# Mutating a nanobody against a YCII-related protein

The target is a bacterial YCII-related domain-containing protein. The site modelled for the nanobody is a largely helical surface that mixes hydrophobic, polar and charged side chains.

Target sequence: MAAHYLYRLQATRPMMLSEGPTPEEAAVIEQHSAYLRALADKGVVLFYGRTTNADETAFGIVVLGGESEDVARHIMGNDPSVRDGVMRAELYPFRIAYMARR

Starting nanobody: QVQLQESGGGLVQAGGSLRLSCAASGRIDSNTVMGWFRQAPGKEREFVATVSLLLDLTVYADFVKGRFTLSRDNAKNMVYLQMNSLKPEDTAVYYCGAVSIRPDGNGYRGKWYWGQGTQVTVSS

The predicted pose of the binder on its target:
Amino acid sequence: MAAHYLYRLQATRPMMLSEGPTPEEAAVIEQHSAYLRALADKGVVLFYGRTTNADETAFGIVVLGGESEDVARHIMGNDPSVRDGVMRAELYPFRIAYMARR
Amino acid sequence: QVQLQESGGGLVQAGGSLRLSCAASGRIDSNTVMGWFRQAPGKEREFVATVSLLLDLTVYADFVKGRFTLSRDNAKNMVYLQMNSLKPEDTAVYYCGAVSIRPDGNGYRGKWYWGQGTQVTVSS
């Protein structure tokens, strides 16, 4: 049974969300968005999103297909937001219990 | 520990093409991400295209919209950017960049290395 993985993202500077990113942070976030889109287009990322609150409890998630843990960790580490320290991330083994049709 | 040298910039008419080259030397490994960034006068540096060597994944900025293609020659440690259908808005200094990524928890931070840049000017 292939396991899925999820990584959770949180800003390393909480005020980035409440007051907006610096120009350097914004450039990294643009790369991050393009990275996730490219992975989603290849079917490696199943879906991704974030909470819309701006306080320190805000977080994003990235749900990965049934790759190995080692591959999932490389994907998380190569995420530009993690790579460049704009966000921190934690990886979890994950099970998709149900996905509604839309 | 990475040195980068760009070439291939120049003046071109709108609709034209240019091919940028980046020669990399020093410690290049599978954890290295390489790519192209650009900076127009008075604007922030922006990402154009990157490749993750480990993941064999190329990522493009939205404004590229299929006009640019990143390719590489691993034997020569070369990365190229083929730029087609150039527009005046593409006028900028183009920089080759590289960063090494370490696969360890949340410690995937590395140091970016930059070339000196090559000027691309697209006339209308």
């Amino acid at each position: 049974m292939a396991a899925h993985y999820l990584y959770r993202l949180q800003a390393t500077r909480p005020m980035m969300l409440s007051e907006g990113p610096t120009p350097e942070e914004a450039a990294v976030i643009e790369q991050h968005s393009a990275y996730l889109r490219a992975l989603a287009d290849k079917g490696v990322v199943l879906f991704y999103g974030r909470t819309t609150n701006a306080d320190e409890t805000a977080f994003g998630i990235v749900v990965l297909g049934g790759e190995s843990e080692d591959v999932a960790r490389h994907i998380m580490g190569n995420d530009p937001s993690v790579r460049d320290g704009v966000m921190r991330a934690e990886l979890y083994p994950f099970r998709i219990a149900y996905m509604a049709r839309r | 520990q990475v040195q980068l040298q760009e070439s291939g910039g120049g003046l071109v008419q709108a609709g034209g093409s240019l091919r940028l080259s980046c020669a990399a030397s020093g410690r290049i490994d599978s954890n290295t991400v390489m790519g192209w960034f650009r900076q127009a006068p008075g604007k922030e540096r922006e990402f154009v295209a990157t490749v993750s060597l480990l993941l064999d994944l190329t990522v493009y900025a939205d404004f590229v919209k299929g006009r640019f293609t990143l390719s590489r020659d691993n034997a020569k440690n070369m990365v190229y950017l083929q730029m087609n259908s150039l527009k005046p808005e593409d006028t900028a200094v183009y920089y080759c960049g590289a960063v090494s990524i370490r696969p360890d928890g949340n410690g995937y931070r590395g140091k970016w290395y930059w070339g000196q840049g090559t000027q691309v000017t697209v006339s209308s």

Both the structures and the effects of mutations are computed, not measured. Numbering is sequential along each chain, and residues belong to the nanobody unless called the target's. Each candidate is built from and compared with the reference, the best design so far.

## 1. Val33 to Ala, Tyr108 to His

Val33 in CDR1 grazes target Asn78 and Arg83, while Tyr108 in CDR3 rests on target Gly77 and Val82. Before these mutations go on the order sheet, are they expected to hurt binding?

Prediction: Yes, binding suffers. Ala33 keeps the faint contacts, but His108 only skims the target. Lost packing may be responsible, though neither mutation is tested alone.

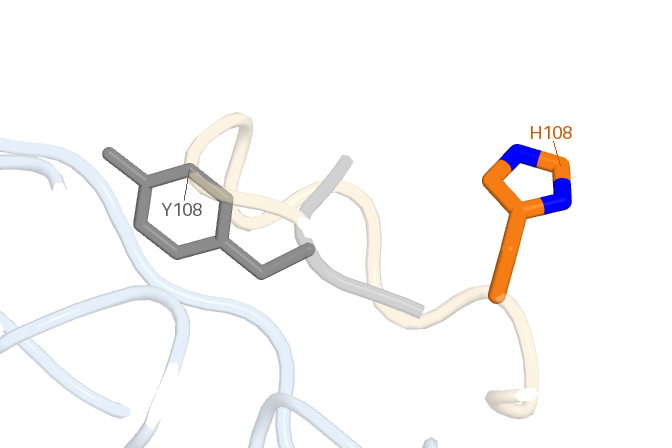
Tyr108 (gray, overlaid on the new pose) to His (orange), with no target residue (blue in other close-ups) near enough to draw. In every panel, a dashed line is a polar contact in that particular model; only those that persist from model to model count as bonds in the text.

## 2. Arg109 to Tyr

Arg109 in CDR3 lies against target Gly85. Does predicted binding drop with tyrosine here?

Prediction: Yes, it drops. Tyr109 keeps that contact, while framework Glu44 now sits near target Glu24. Repulsion between these acids may contribute.

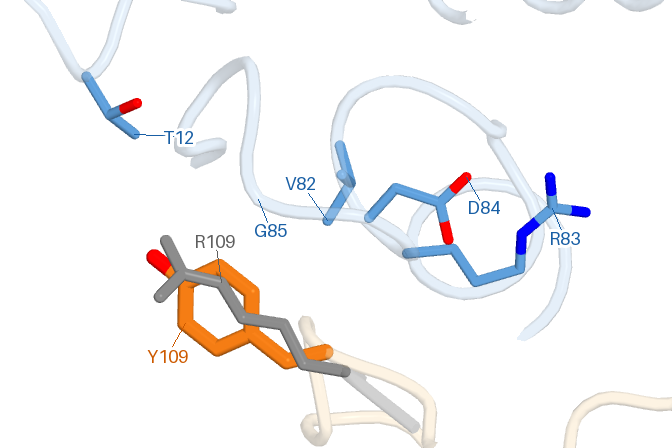
Arg109 to Tyr, beside target Thr12 and Val82 through Gly85.

## 3. Tyr108 to Ser, Arg109 to Tyr, Trp112 to Tyr

Tyr108 and Arg109 cover target Gly77, Val82 and Gly85. Trp112, also in CDR3, leans on target Arg83 and Asp84, hydrogen-bonding to the latter. Is this candidate modelled as a poorer binder?

Prediction: Yes, far poorer. No reliable pose emerges, plausibly because three CDR3 contacts are disturbed together.

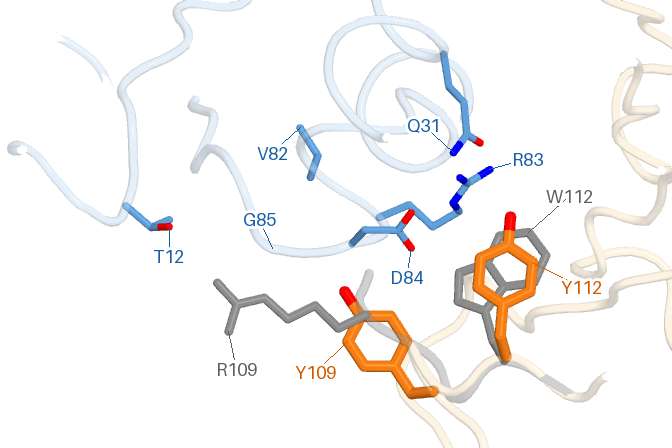
Trp112 to Tyr and Arg109 to Tyr, overlaid on the earlier pose near target Val82 through Gly85.

## 4. Val33 to Thr, Lys111 to Glu

Val33 brushes target Asn78 and Arg83, and Lys111 in CDR3 has no consistent partner. Should we expect this pair to hurt binding?

Prediction: No, it helps greatly, and this becomes the reference. Thr33 grazes target Asn78, Glu111 finds no steady partner, and Asp56 gains a backbone hydrogen bond to target Lys42. These modest changes hardly explain so large a gain.

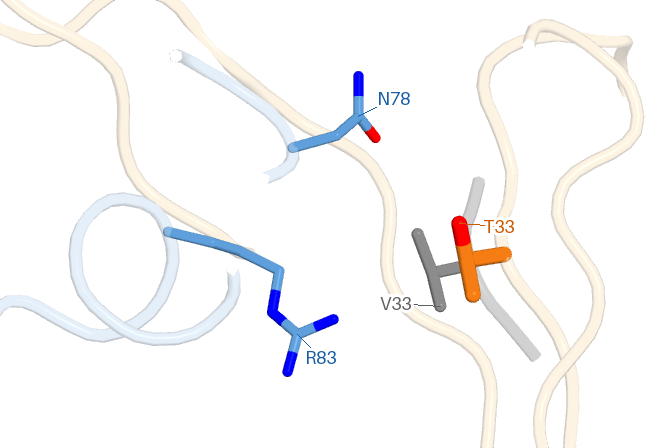
Val33 to Thr, with target Asn78 and Arg83.

## 5. Ile101 to Asp, Trp112 to Gln

Both CDR3 residues press against target Arg83, and Trp112 hydrogen-bonds to target Asp84. Does computed binding fall?

Prediction: Yes, sharply, and the nanobody's placement becomes uncertain. Polar replacements probably give poorer cover to the hydrocarbon stem of the target's arginine.

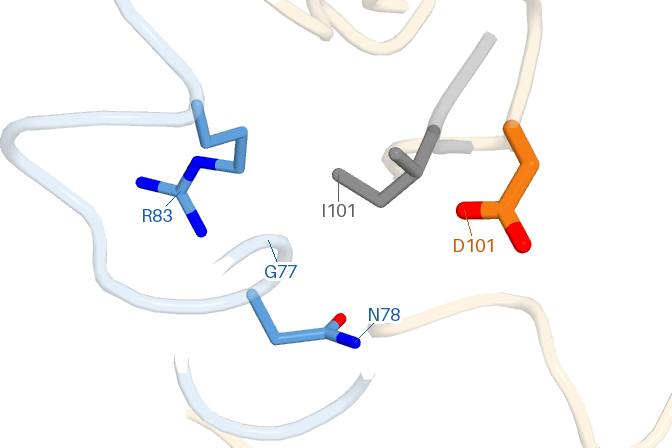
Ile101 to Asp, overlaid on the earlier pose with target Gly77, Asn78 and Arg83.

## 6. Leu55 to Phe, Thr58 to Ser

In CDR2, Leu55 nestles against target Tyr35, Ile75 and Asn78, while Thr58 skims target Ala38. Is this a poorer predicted binder than the reference?

Prediction: Yes, a poorer one. Ser58 keeps its faint contact, but Phe55 lies on target His74 and Ile75. Despite new contacts elsewhere, Asp56 loses its bond to target Lys42. The ring may fit badly in leucine's place.

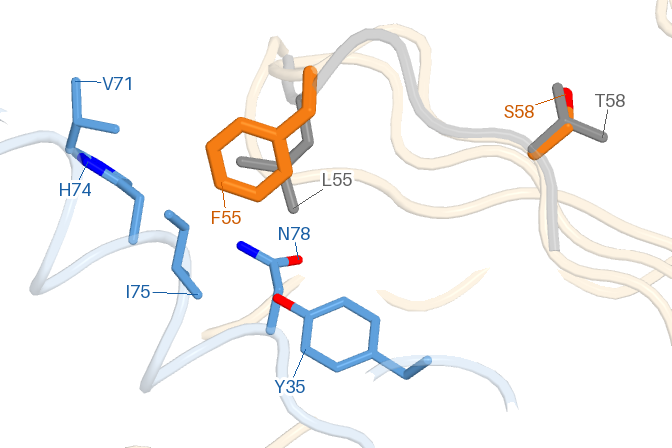
Leu55 to Phe and Thr58 to Ser, with target Tyr35, His74, Ile75 and Asn78.

## 7. Ser52 to Asp

Ser52 in CDR2 has no lasting target contact in the reference. Before ordering aspartate here, should we expect binding to suffer?

Prediction: No, it improves, and the mutation is carried forward. Asp52 touches and hydrogen-bonds to target His74, which also bonds to Asn31. A carboxylate suits histidine's hydrogen-bond donors, apparently outweighing the loss of some Leu55 packing and the Asp56 bond.

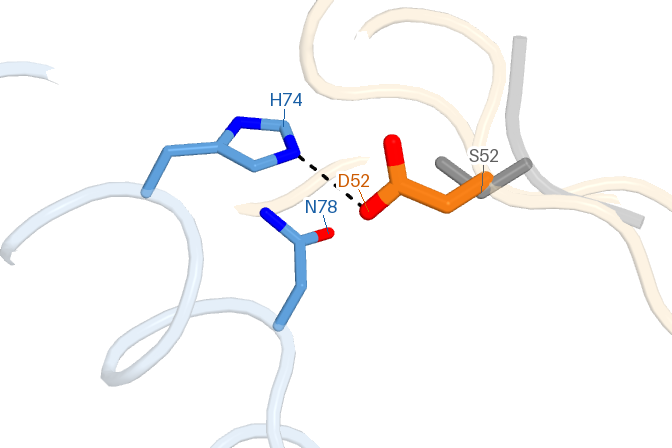
Ser52 to Asp, with target His74 and Asn78.

## 8. Arg109 to Gly

Arg109 now only brushes target Arg83. Does modelled binding drop without its side chain?

Prediction: No, it holds steady, and the reference stays. Gly109 bonds backbone to backbone with target Arg83, while Asn31 loses its bond to target His74. The side chain seems dispensable.

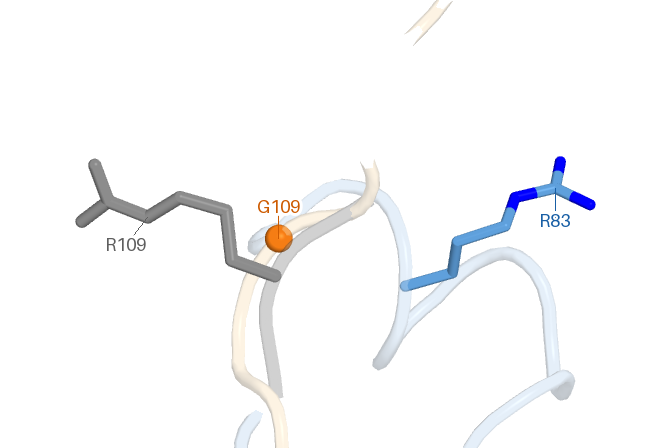
Arg109 to Gly, beside target Arg83.

## 9. Tyr108 to Val

Tyr108 now spans target Met76, Gly77 and Val82. Does valine make a poorer predicted binder?

Prediction: No, an equivalent one, though it is not retained. Val108 sits against only target Gly77, suggesting that the ring's wider reach is optional.

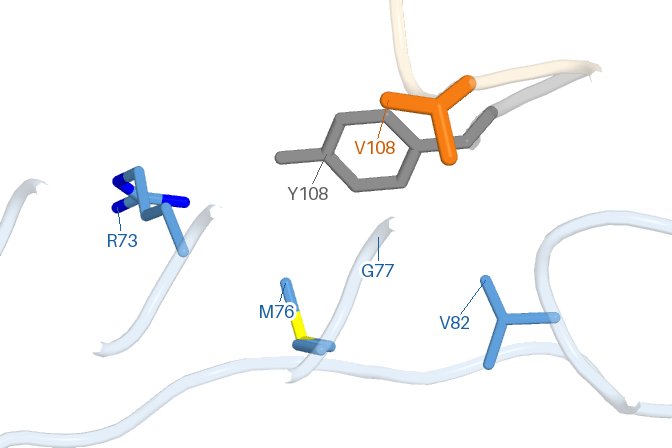
Tyr108 to Val, with target Arg73, Met76, Gly77 and Val82.

## 10. Leu54 to Asp

Leu54 in CDR2 rests on target His74. Is aspartate expected to hurt binding?

Prediction: Yes, severely. Asp54 makes no stable contact, the pose shifts, and Tyr108 leaves target Met76 and Val82. Another negative charge near Asp52 and Asp56 may be hard to accommodate.

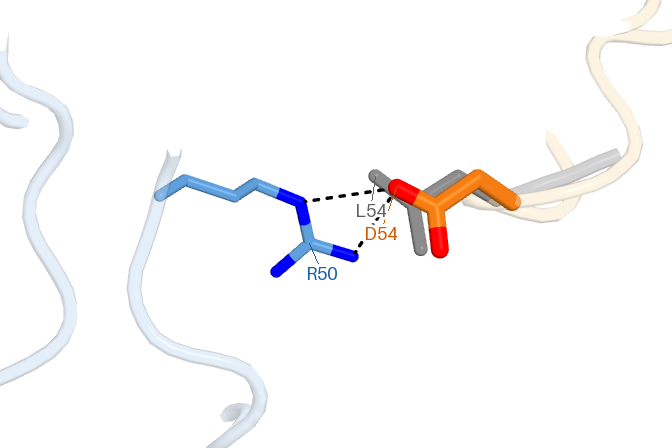
Leu54 to Asp near target Arg50, with the old nanobody overlaid on the new pose.

## 11. Thr58 to Ile, Ser100 to Thr, Ile101 to Val

Thr58 grazes target Ala38. In CDR3, Ser100 lacks a steady partner, and Ile101 meets target Gly77, Asn78 and Arg83. Judge this trio: does predicted binding drop?

Prediction: No, it climbs, and all three mutations enter the reference. Their contacts are unchanged, leaving the gain unexplained, and no single mutation can be credited.

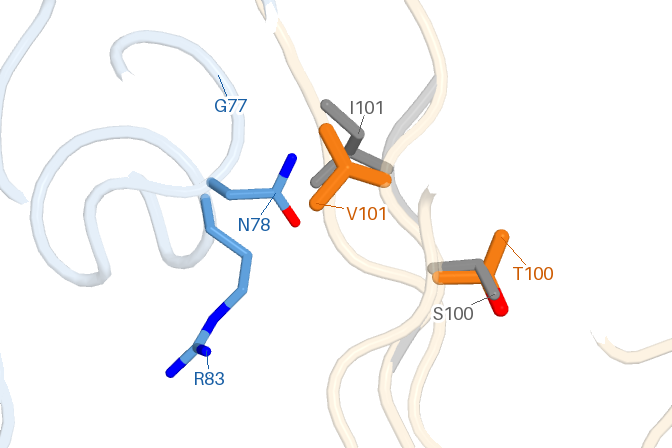
Ile101 to Val and Ser100 to Thr, with target Gly77, Asn78 and Arg83.

## 12. Leu55 to Trp

Leu55 now leans on target His74. Is the tryptophan candidate modelled as a poorer binder?

Prediction: Yes, much poorer. Trp55 lies on target Val71 and Ile75 instead, and Asn31 gains a hydrogen bond to target Asn78. As with phenylalanine, aromatic bulk seems to suit this position badly.

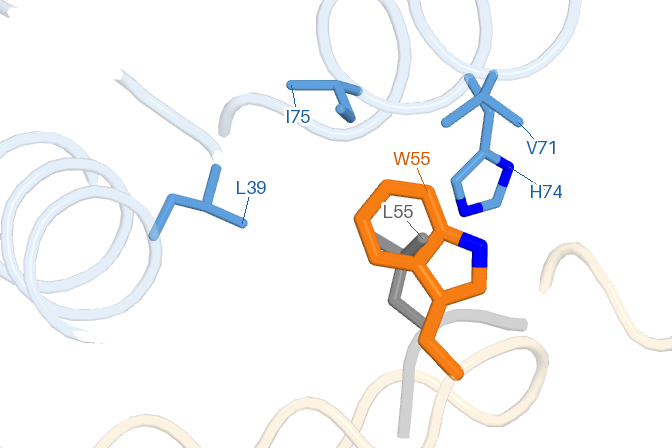
Leu55 to Trp, with target Leu39, Val71, His74 and Ile75.

## 13. Leu54 to Gln, Leu57 to Trp, Arg109 to Tyr

Leu54 contacts target His74, and Arg109 skims target Arg83. Leu57 in CDR2 fits among target Tyr35, Ala38, Leu39 and Lys42. Are these mutations predicted to harm binding?

Prediction: Yes, badly, with no dependable pose. Tryptophan may overfill leucine's niche, although Tyr109 is also suspect after candidate 2.

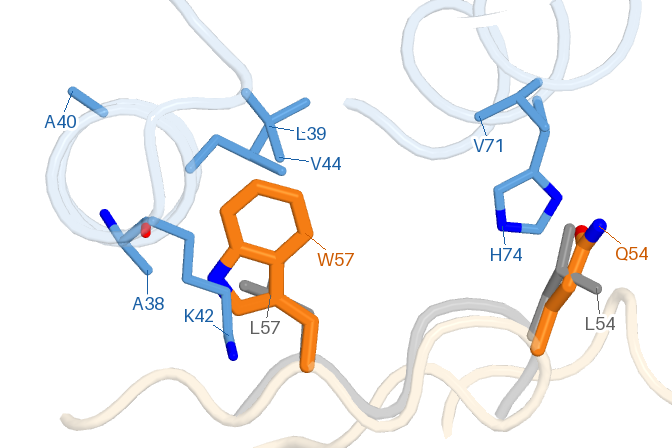
Leu57 to Trp and Leu54 to Gln, overlaid on the earlier pose near target Ala38, Leu39, Lys42 and His74.

## 14. Val99 to Lys, Gly110 to Trp

In CDR3, Val99 presses on target Arg83, whose backbone hydrogen-bonds to that of Gly110. Does computed binding drop?

Prediction: Yes, steeply, and the complex cannot be placed with confidence. Lysine could repel the target's arginine, and tryptophan could disrupt a backbone shape that glycine allows.

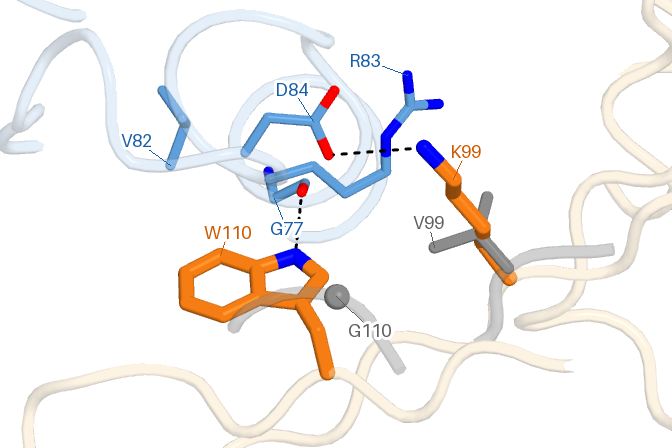
Gly110 to Trp and Val99 to Lys, with target Gly77, Val82, Arg83 and Asp84.

## 15. Asp52 to Gln, Val99 to Asp, Tyr108 to Ser

Asp52 bonds to target His74, Val99 meets target Arg83, and Tyr108 covers target Met76, Gly77 and Val82. Is a poorer binder expected?

Prediction: Yes, a far poorer one. Gln52 keeps the hydrogen bond, but Ser108 scarcely reaches the target. Asp99 forms a salt bridge with target Arg83 yet lies near target Asp84. Repulsion and lost packing may both contribute.

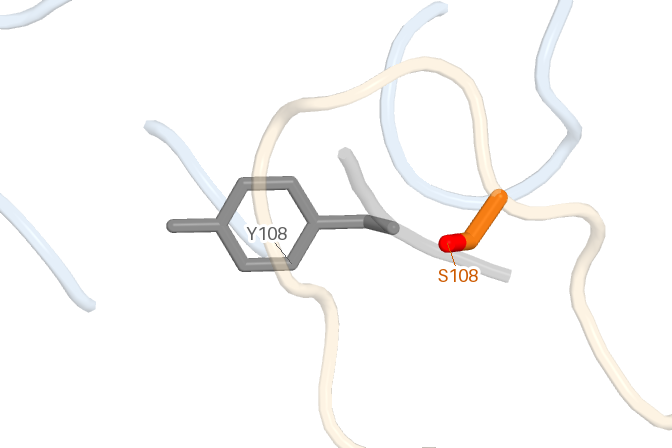
Tyr108 to Ser, with the old nanobody overlaid on the new pose and no target residue near enough to draw.

## 16. Val99 to Glu, Trp112 to Glu

Both residues rest on target Arg83, and Trp112 also touches and hydrogen-bonds to target Asp84. Before ordering two glutamates, should we expect weaker binding?

Prediction: Yes, much weaker. Glu99 makes a salt bridge with target Arg83, but both acids approach target Asp84. Gly110 loses its backbone bond, and Val101 and Tyr108 lose some packing. One ion pair probably cannot repay these costs.

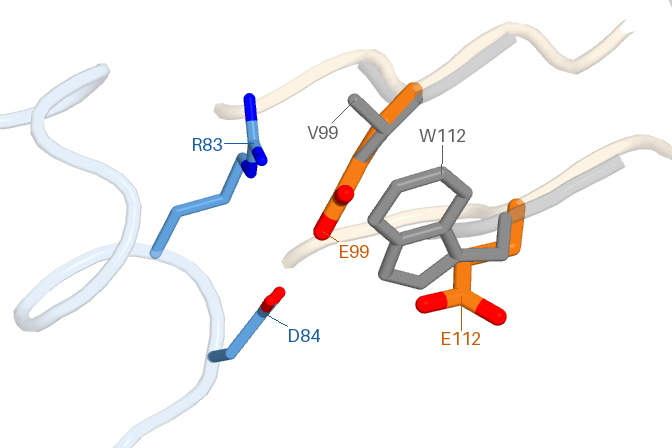
Val99 to Glu and Trp112 to Glu, with target Arg83 and Asp84.

## 17. Leu57 to Met, Val101 to Ser

Leu57 sits among target Tyr35, Ala38, Leu39 and Lys42, and Val101 against target Gly77, Asn78 and Arg83. Does predicted binding fall?

Prediction: No, it holds, and the reference stands. Met57 keeps all of leucine's partners, probably because it is flexible and similar in size. Ser101 trades packing against target Gly77 for a hydrogen bond to its backbone.

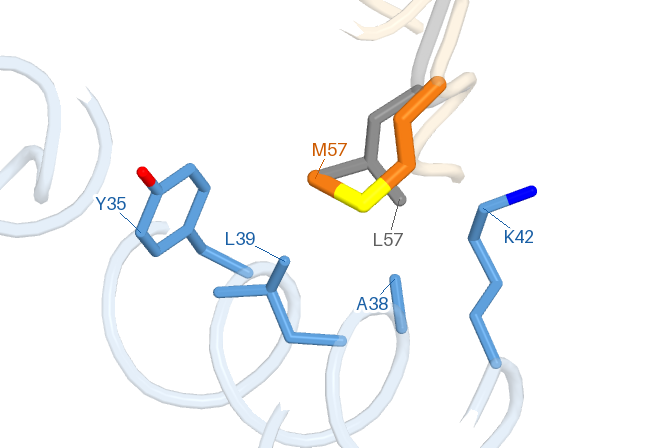
Leu57 to Met, with target Tyr35, Ala38, Leu39 and Lys42.

## 18. Leu54 to Gln

Leu54 lies against target His74. Does glutamine alone give a poorer modelled binder?

Prediction: No, an equivalent one, so leucine stays. Gln54 keeps the contact and adds a hydrogen bond. This suggests that aspartate's problem is charge or shorter reach, and that candidate 13 suffers mainly from its other mutations.

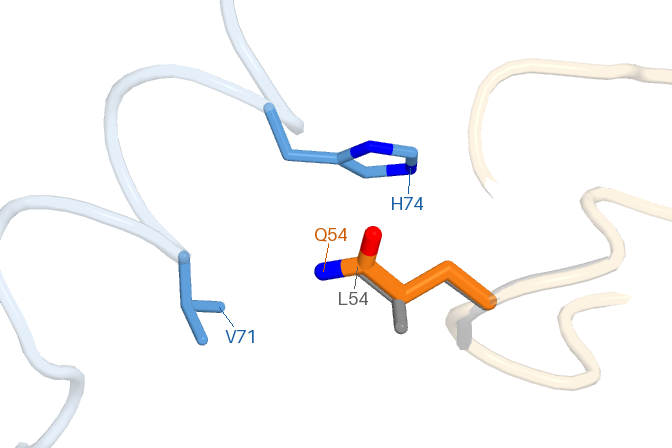
Leu54 to Gln, with target Val71 and His74.

## What the predictions favor

Candidate 11 is the best design, with far better predicted binding than the start. It carries Val33 to Thr, Ser52 to Asp, Thr58 to Ile, Ser100 to Thr, Ile101 to Val and Lys111 to Glu.

Final sequence: QVQLQESGGGLVQAGGSLRLSCAASGRIDSNTTMGWFRQAPGKEREFVATVDLLLDLIVYADFVKGRFTLSRDNAKNMVYLQMNSLKPEDTAVYYCGAVTVRPDGNGYRGEWYWGQGTQVTVSS

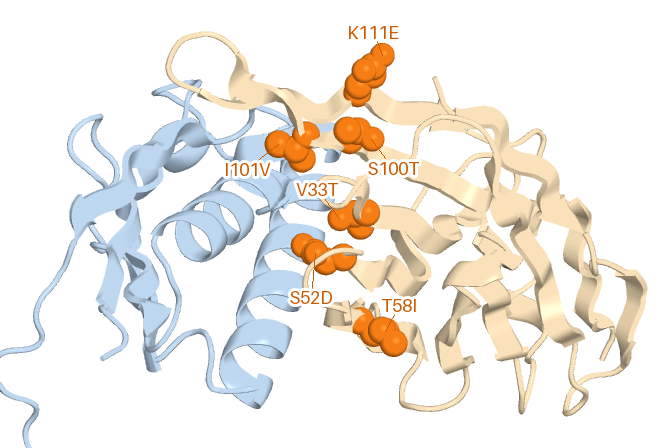
The final complex, with the target pale blue, the nanobody pale orange and the mutated side chains as orange spheres.

In CDR2, the predictions favor a hydrogen-bond acceptor facing target His74, where Asp52 is the only improvement isolated to one mutation. Beside it, position 54 accepts leucine or glutamine, and position 55 prefers leucine. Leucine or methionine at 57, with Val59 and framework Phe47, covers the target helix around Tyr35.

In CDR3, they favor uncharged residues around target Arg83: Val99, a compact residue at 101, Gly110 with its backbone bond, and Trp112, which also bonds to target Asp84. This evidence comes from combined mutations. Position 108 accepts tyrosine or valine, and 109 arginine or glycine.

They argue against aspartate at 54, aromatics at 55 and tyrosine at 109, and less certainly against tryptophan at 57 or 110 and charges at 99 or 112. An acid that reaches target Arg83 risks meeting target Asp84 as well.